Engineer: A tryptophan sits on a loop at the edge of this site, on a flavodoxin-like domain-containing protein from Cellulomonas. The binder is a nanobody, and both chains are numbered sequentially.

Target: MVAVVVFESMFGCTRAVASAIAEGMTSAGLETVVLPVDEALANDDLVARARLLVVGAPTHMRGLSTPRSRALARARGADAEPGLGVHDWLDALPGLQGRAVAVFDTRSWSRFAGSAGSRIEKLLHRRGAELVAPTQAFGVEGGDGGRATISQSQVELARVWGASVAAHVVGAYA

Starting nanobody: QVQLQESGGGLVQAGGSLRLSCAASGSISYKYPHGWYRQAPGKQREFVAISLGPDKYYAGSVKGRFTISRDNAKNTVYLQMNSLEPEDTAVYYCNVFPGIDEYWGQGTQVTVSA

This is the structural model for those sequences.
Amino acid sequence: MVAVVVFESMFGCTRAVASAIAEGMTSAGLETVVLPVDEALANDDLVARARLLVVGAPTHMRGLSTPRSRALARARGADAEPGLGVHDWLDALPGLQGRAVAVFDTRSWSRFAGSAGSRIEKLLHRRGAELVAPTQAFGVEGGDGGRATISQSQVELARVWGASVAAHVVGAYA
Amino acid sequence: QVQLQESGGGLVQAGGSLRLSCAASGSISYKYPHGWYRQAPGKQREFVAISLGPDKYYAGSVKGRFTISRDNAKNTVYLQMNSLEPEDTAVYYCNVFPGIDEYWGQGTQVTVSA
């Protein structure tokens, strides 16, 4: 039984969360592979076989990244691939009828009207996926002209959340 | 605004038990992830227990000895600590994660004598 965590990251915070989630999922007995979104596109057979698909992204403005917001982040030192984000990847996926999924995002500001997580939820739902847990947000700090950071308590919460999500899948004899 | 206050710390002999409480003020619900951390002198704060919905997770060093629980009517979270060891000596903090925010109590001292 294999799980895949697919993520988009600009400054490393979402990558750290994705890695911690995968550690938690592995500790709960679910073999887990972590793929940046460009590698997920290149590994469509692994994504197709995953019993659990976890998708996460940083929140850009009020949602998922766009080519323009990724270009701005790259100008500020981000690692984002030009032209490819989680939205683009989800648009390219075949249908996900009945696929167990879970969603997370990272944010520095809770007052925005939307989030990357809510957008991912909608896209996955439209493709027939089954959310197995409430979408989880992780707080990040910084951003005054610099790189965002994430606290150790948020990383530990990500690990626990990953274990919790995986345990529900394993416990259901999926 | 959330304010968290720990209580129930103190001095106890090894092998003893202690129950910590964390009372929340304001409108916070423990439906959000919440837990206990501790910090011994000269060490980094470390994870002890987290409750996430119906699920509970413990650090390996306390598993089987400590139990996190809550009383919704009192808006209070507990940490039952049994079979205490001198290595459990620390300031214990509770926290809660509403959304992306973190709120922490001021801590309560637990001292376990040999």

Analyst: That is the target's Trp109, beside strand residues Arg107 and Ala137. Much of the remaining site is a helix running from Gln152 through Ala167. Every structure and binding effect here is computed, not measured.

Engineer: The first mutant is Leu52Lys + Phe97Gln. The binder's Leu52, in CDR2, rests on the target's Val160 and Trp161, and its Phe97, in CDR3, on Ser153, Gln154 and Leu157. Stronger or weaker?

Analyst: Much weaker, by prediction, with no reliable bound arrangement. Both swaps put polar groups against greasy parts of the helix, so either could be responsible.

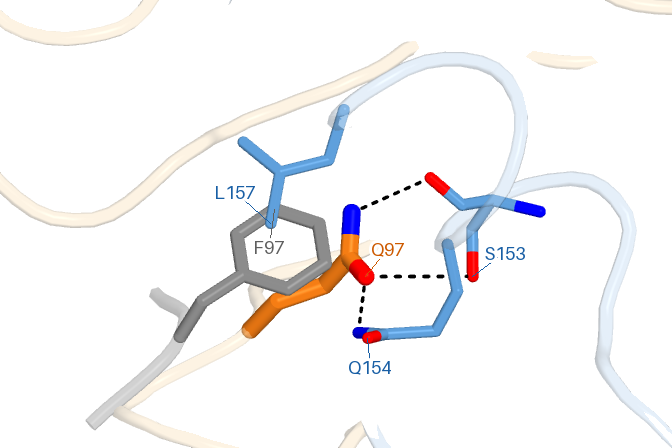
Phe97Gln beside target Ser153, Gln154 and Leu157, with the old side chain gray, the new one orange and the target blue. Dashes in these pictures mark polar contacts in a single prediction; a bond that most other predictions lack is treated as absent in the text.

Engineer: Does Leu52Phe + Phe97Gly, at those same helix contacts, improve affinity?

Analyst: No, predicted affinity drops sharply, and the placement is uncertain. Glycine probably leaves target Leu157 less covered, while phenylalanine may crowd Trp161.

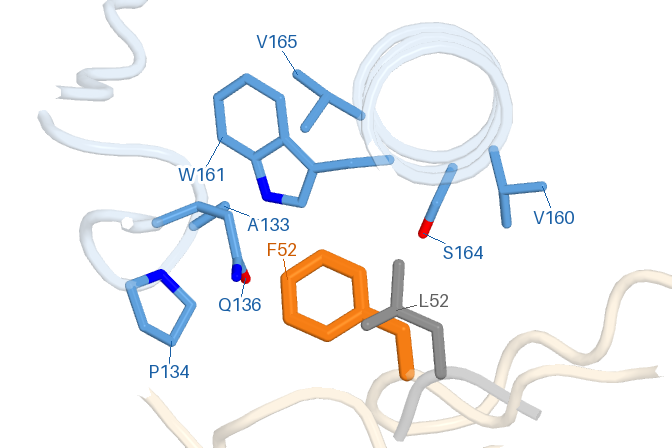
Leu52Phe near target Val160, Trp161 and Ser164.

Engineer: Take Asp55Val + Ile100Pro. In CDR2, Asp55 hydrogen-bonds to target Ser164. In CDR3, Ile100 lies across target Arg107 to Ser110 and Ala137 to Gly139. Upgrade or downgrade?

Analyst: A predicted downgrade. Val55 packs against Ser164 without the bond, Pro100 reaches only Trp109 and Ala137, and the binder's Tyr57 loses its bond to the Ser164 backbone. Proline's poorer coverage is a plausible cause, though the swaps aren't separated.

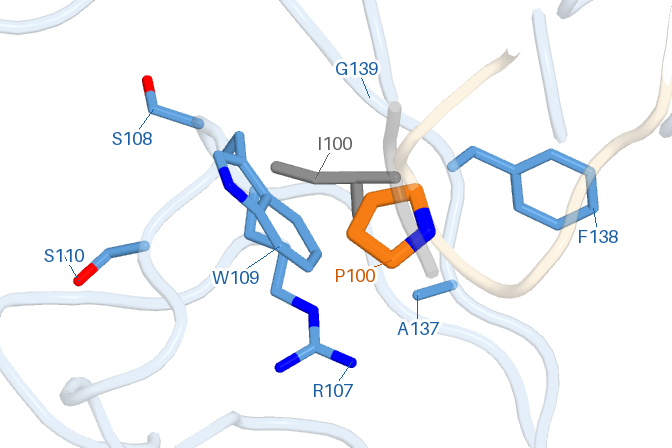
Ile100Pro beside target Arg107, Trp109 and Ala137.

Engineer: Asp55Tyr + Ile100Tyr replaces that same Ser164 bond and Trp109 contact. Would you call it stronger or weaker?

Analyst: Far weaker in the prediction, which finds no convincing complex. Either ring might fit badly, or bury its hydroxyl without a partner.

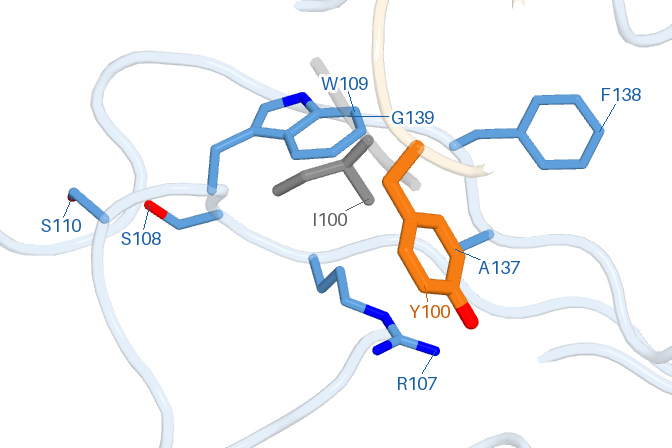
Ile100Tyr near target Arg107, Trp109 and Phe138.

Engineer: Does Leu52Ile + Phe97Leu help, back at the contacts with target Val160, Trp161 and Leu157?

Analyst: No, predicted affinity is about steady, so the starting design remains the current lead. Ile52 keeps Val160 but loses Trp161, and Leu97 keeps Ser153 and Leu157. The binder's framework residues Tyr37 and Arg45 pick up target Gln152. Retaining hydrophobic cover on the helix probably makes this pair tolerable.

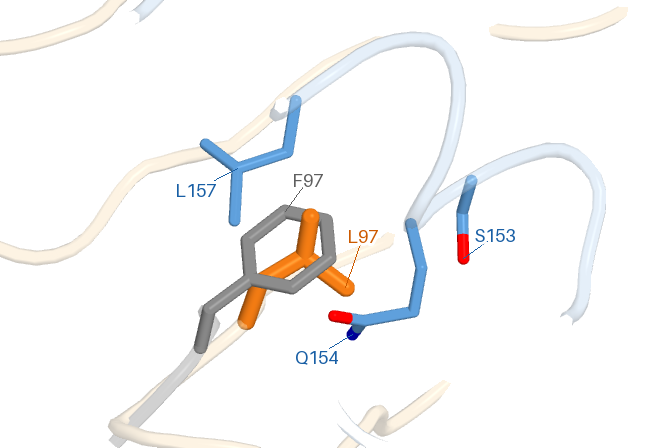
Phe97Leu beside target Ser153, Gln154 and Leu157.

Engineer: In Leu52Lys + Ile100Glu, charges replace the residues touching target Trp161 and Trp109. Upgrade or downgrade?

Analyst: A large predicted downgrade, without a dependable pose. Burying charges is costly, and the target's nearby Arg107 apparently doesn't rescue the pair.

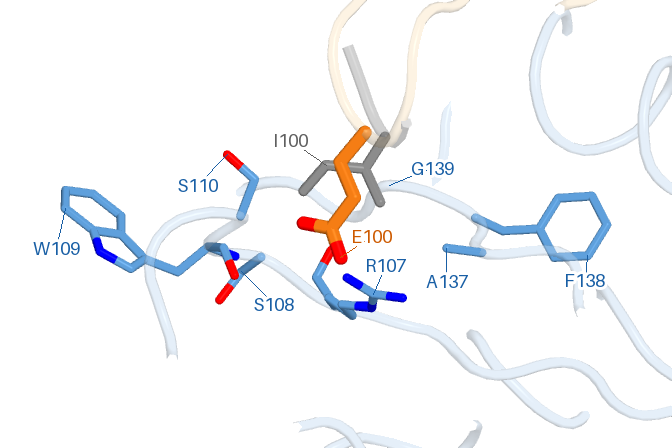
Ile100Glu, overlaid on the earlier design's pose, near target Arg107 and Trp109.

Engineer: Next is Tyr57Arg + Ile100Phe. Tyr57, in CDR2, touches target Val160, Ala163 and Ser164, with that backbone bond, and Ile100 lies by Trp109. Stronger or weaker?

Analyst: Stronger, as modelled, and both swaps enter the current lead. Arg57 hydrogen-bonds to target Ser27 and packs along Arg159 and Val160, despite Arg159's like charge. Phe100 covers Arg107, Ser108, Trp109, Ala137 and Gly139. Arginine's reach may suit the neighbouring helix, and a nonpolar ring the tryptophan patch, but neither can take sole credit.

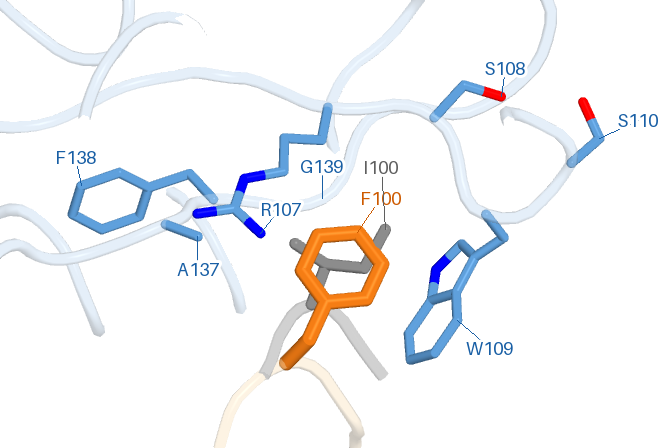
Ile100Phe beside target Arg107, Trp109 and Ala137.

Engineer: Does Lys56Gly + Phe100His raise affinity? Lys56, in CDR2, has no lasting target contact, while Phe100 covers the Trp109 patch.

Analyst: No, computed affinity falls steeply, and no pose is trustworthy. Histidine may be too polar for the patch, or glycine may loosen CDR2.

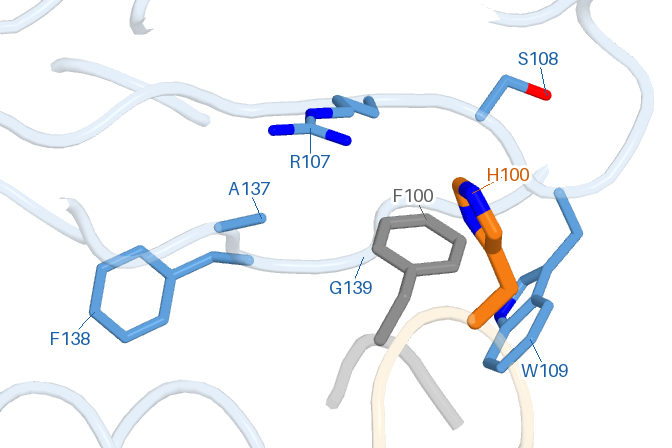
Phe100His, overlaid on the earlier design's pose, near target Arg107, Trp109 and Ala137.

Engineer: What about Arg57Leu + Phe100Ser, replacing the bond to target Ser27 and the ring against Trp109? Upgrade or downgrade?

Analyst: A major predicted downgrade. Leu57 touches only Val160, and Ser100 only Arg107. The likely cost is losing the hydrogen bond and the hydrophobic cover together.

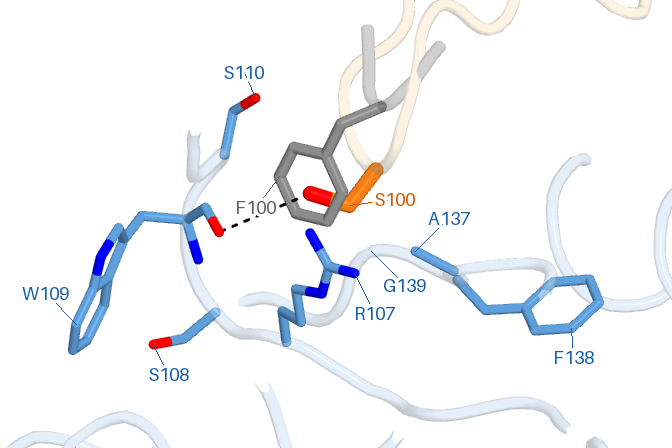
Phe100Ser near target Arg107, Trp109 and Ala137.

Engineer: Consider Phe97Tyr + Glu102Arg. Phe97 now sits on target Ser153 and Leu157, and Glu102, in CDR3, hydrogen-bonds to Ser153 and Gln154. Stronger or weaker?

Analyst: Predicted to be much weaker, with no settled placement. Arginine cannot accept hydrogen bonds as glutamate does, which may matter at the start of the helix. Tyrosine's hydroxyl could also be at fault.

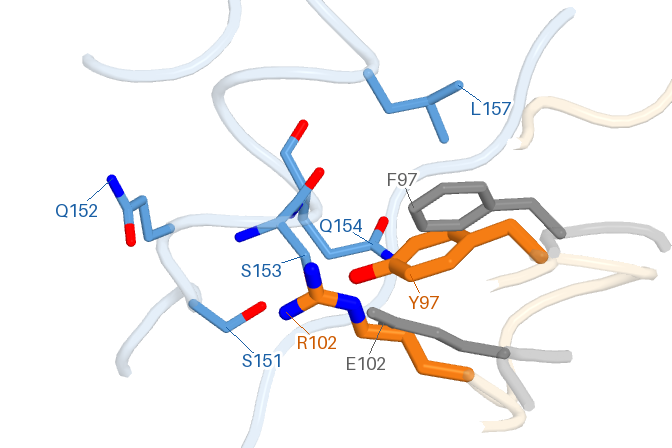
Phe97Tyr + Glu102Arg, overlaid on the earlier design's pose, near target Ser153, Gln154 and Leu157.

Engineer: Does Arg57Ile + Phe97Gln improve things? The old residues reach target Ser27 and Leu157, respectively.

Analyst: No, expected affinity drops heavily, and the bound geometry is unclear. Isoleucine's side chain cannot hydrogen-bond, and glutamine again seems a poor partner for Leu157.

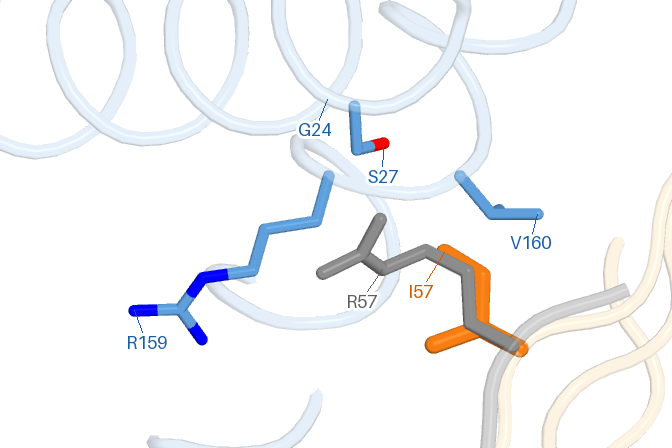
Arg57Ile, overlaid on the earlier design's pose, near target Ser27, Arg159 and Val160.

Engineer: Now Ile50Trp + Arg57Glu. Ile50, in CDR2, lies against target Glu156, Leu157 and Val160, and Arg57 runs alongside Arg159. Upgrade or downgrade?

Analyst: A steep predicted downgrade, with no credible complex. Glutamate might seem a natural match for Arg159, but any attraction fails to save this pair. Tryptophan may simply be too large against the helix.

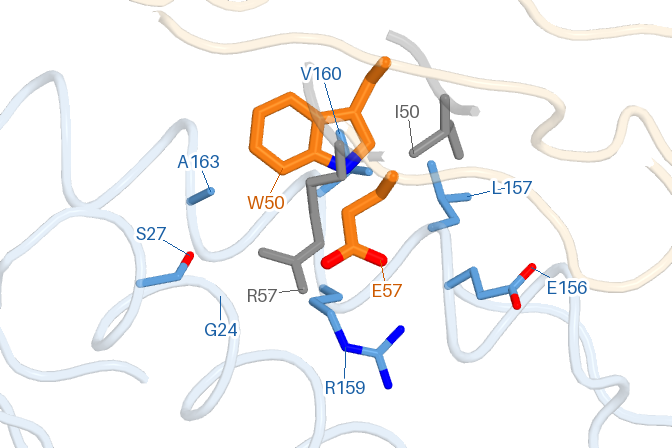
Ile50Trp + Arg57Glu near target Glu156, Leu157, Arg159 and Val160.

Engineer: In Asp55Val + Asp101Arg, Asp55 currently packs against target Ser164, and Asp101, in CDR3, just grazes Trp109. Stronger or weaker?

Analyst: Stronger by prediction, so both swaps join the current lead. Val55 contacts Ala163 and Ser164, Arg101 has no persistent contact, and the binder's Gly99 gains a backbone hydrogen bond to target Gln136. Valine may suit those small helix residues, while Arg101 could act indirectly. Valine's earlier setback may therefore reflect Pro100 or the different background.

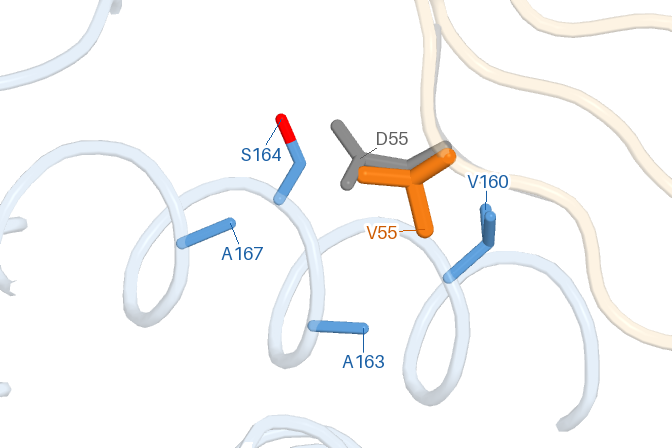
Asp55Val beside target Val160, Ala163, Ser164 and Ala167.

Engineer: Does Ser51Thr + Phe97Trp improve affinity? Ser51, in CDR2, only brushes target Val160, and Phe97 rests on Ser153 and Leu157.

Analyst: No, predicted affinity drops. Thr51 makes no regular contact. Trp97 bonds to the target's Ala137 backbone and touches Phe138, Gly139, Gln154 and Leu157. However, Gly99 loses Gln136, Phe100 loses Arg107, and Leu52 loses Ser164. The larger ring may gain its contacts by displacing its neighbours.

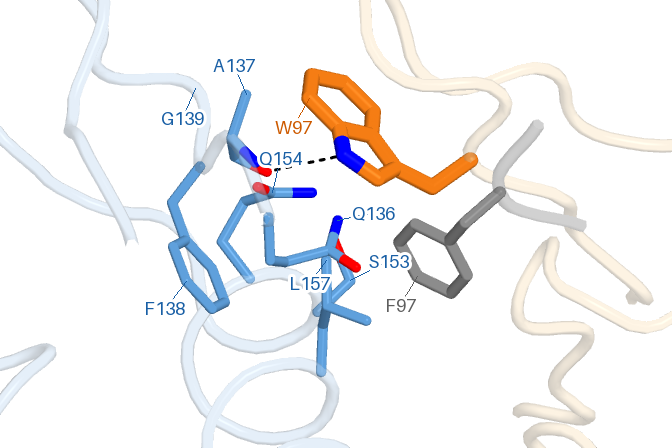
Phe97Trp among target Ala137, Phe138, Gln154 and Leu157.

Engineer: Gly53Asn + Lys56Thr changes CDR2 residues with no stable target contact. Upgrade or downgrade?

Analyst: Neither; it is a predicted sideways move and isn't carried forward. Asn53 makes a backbone hydrogen bond to target Ser164, while Thr56 stays unengaged. The binder's Pro54 reaches Ala167, and its Val55 reaches Val160. These contacts don't explain the lack of gain.

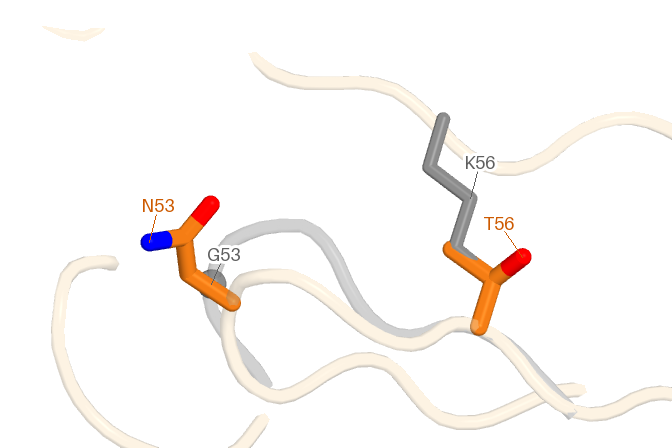
Gly53Asn + Lys56Thr, with no target residue close enough to be drawn.

Engineer: Which design is best overall?

Analyst: The one carrying Asp55Val + Tyr57Arg + Ile100Phe + Asp101Arg. It is predicted to bind far better than the start, with a confidently modelled interface.

Final nanobody: QVQLQESGGGLVQAGGSLRLSCAASGSISYKYPHGWYRQAPGKQREFVAISLGPVKRYAGSVKGRFTISRDNAKNTVYLQMNSLEPEDTAVYYCNVFPGFREYWGQGTQVTVSA

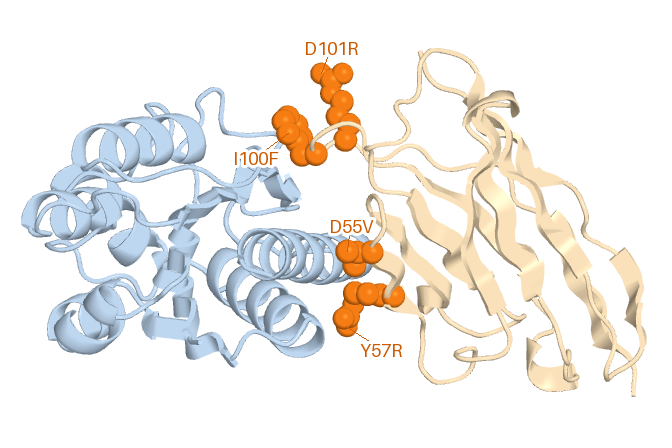
The final complex, with the target pale blue, the binder pale orange and side chains that differ from the start as orange spheres.

Engineer: So what does this target want from a binder?

Analyst: The predictions favor hydrophobic cover along the target's helix. The binder's Pro33 and Phe97 meet Leu157, Ile50 and Leu52 meet Val160, and Val55 meets Ala163 and Ser164. Isoleucine at 52 with leucine at 97 is tolerated. Framework residues Tyr37, Phe47 and Trp104 add packing around target Ser153 and Glu156.

At binder position 100, they favor a sizeable nonpolar side chain against Trp109: phenylalanine in the best design, isoleucine at the start. Around this core, they favor Arg57 reaching target Ser27, Glu102 bonding to Ser153 and Gln154, and the Gly99 backbone meeting Gln136.

They disfavor polar or charged residues at 52, 97 and 100, glycine at 97, proline at 100, and extra bulk at 50, 52 or 97. Leucine, isoleucine and glutamate at 57, and arginine at 102, also appear only in poor mutants. Since every swap comes paired with another, these preferences remain inferences.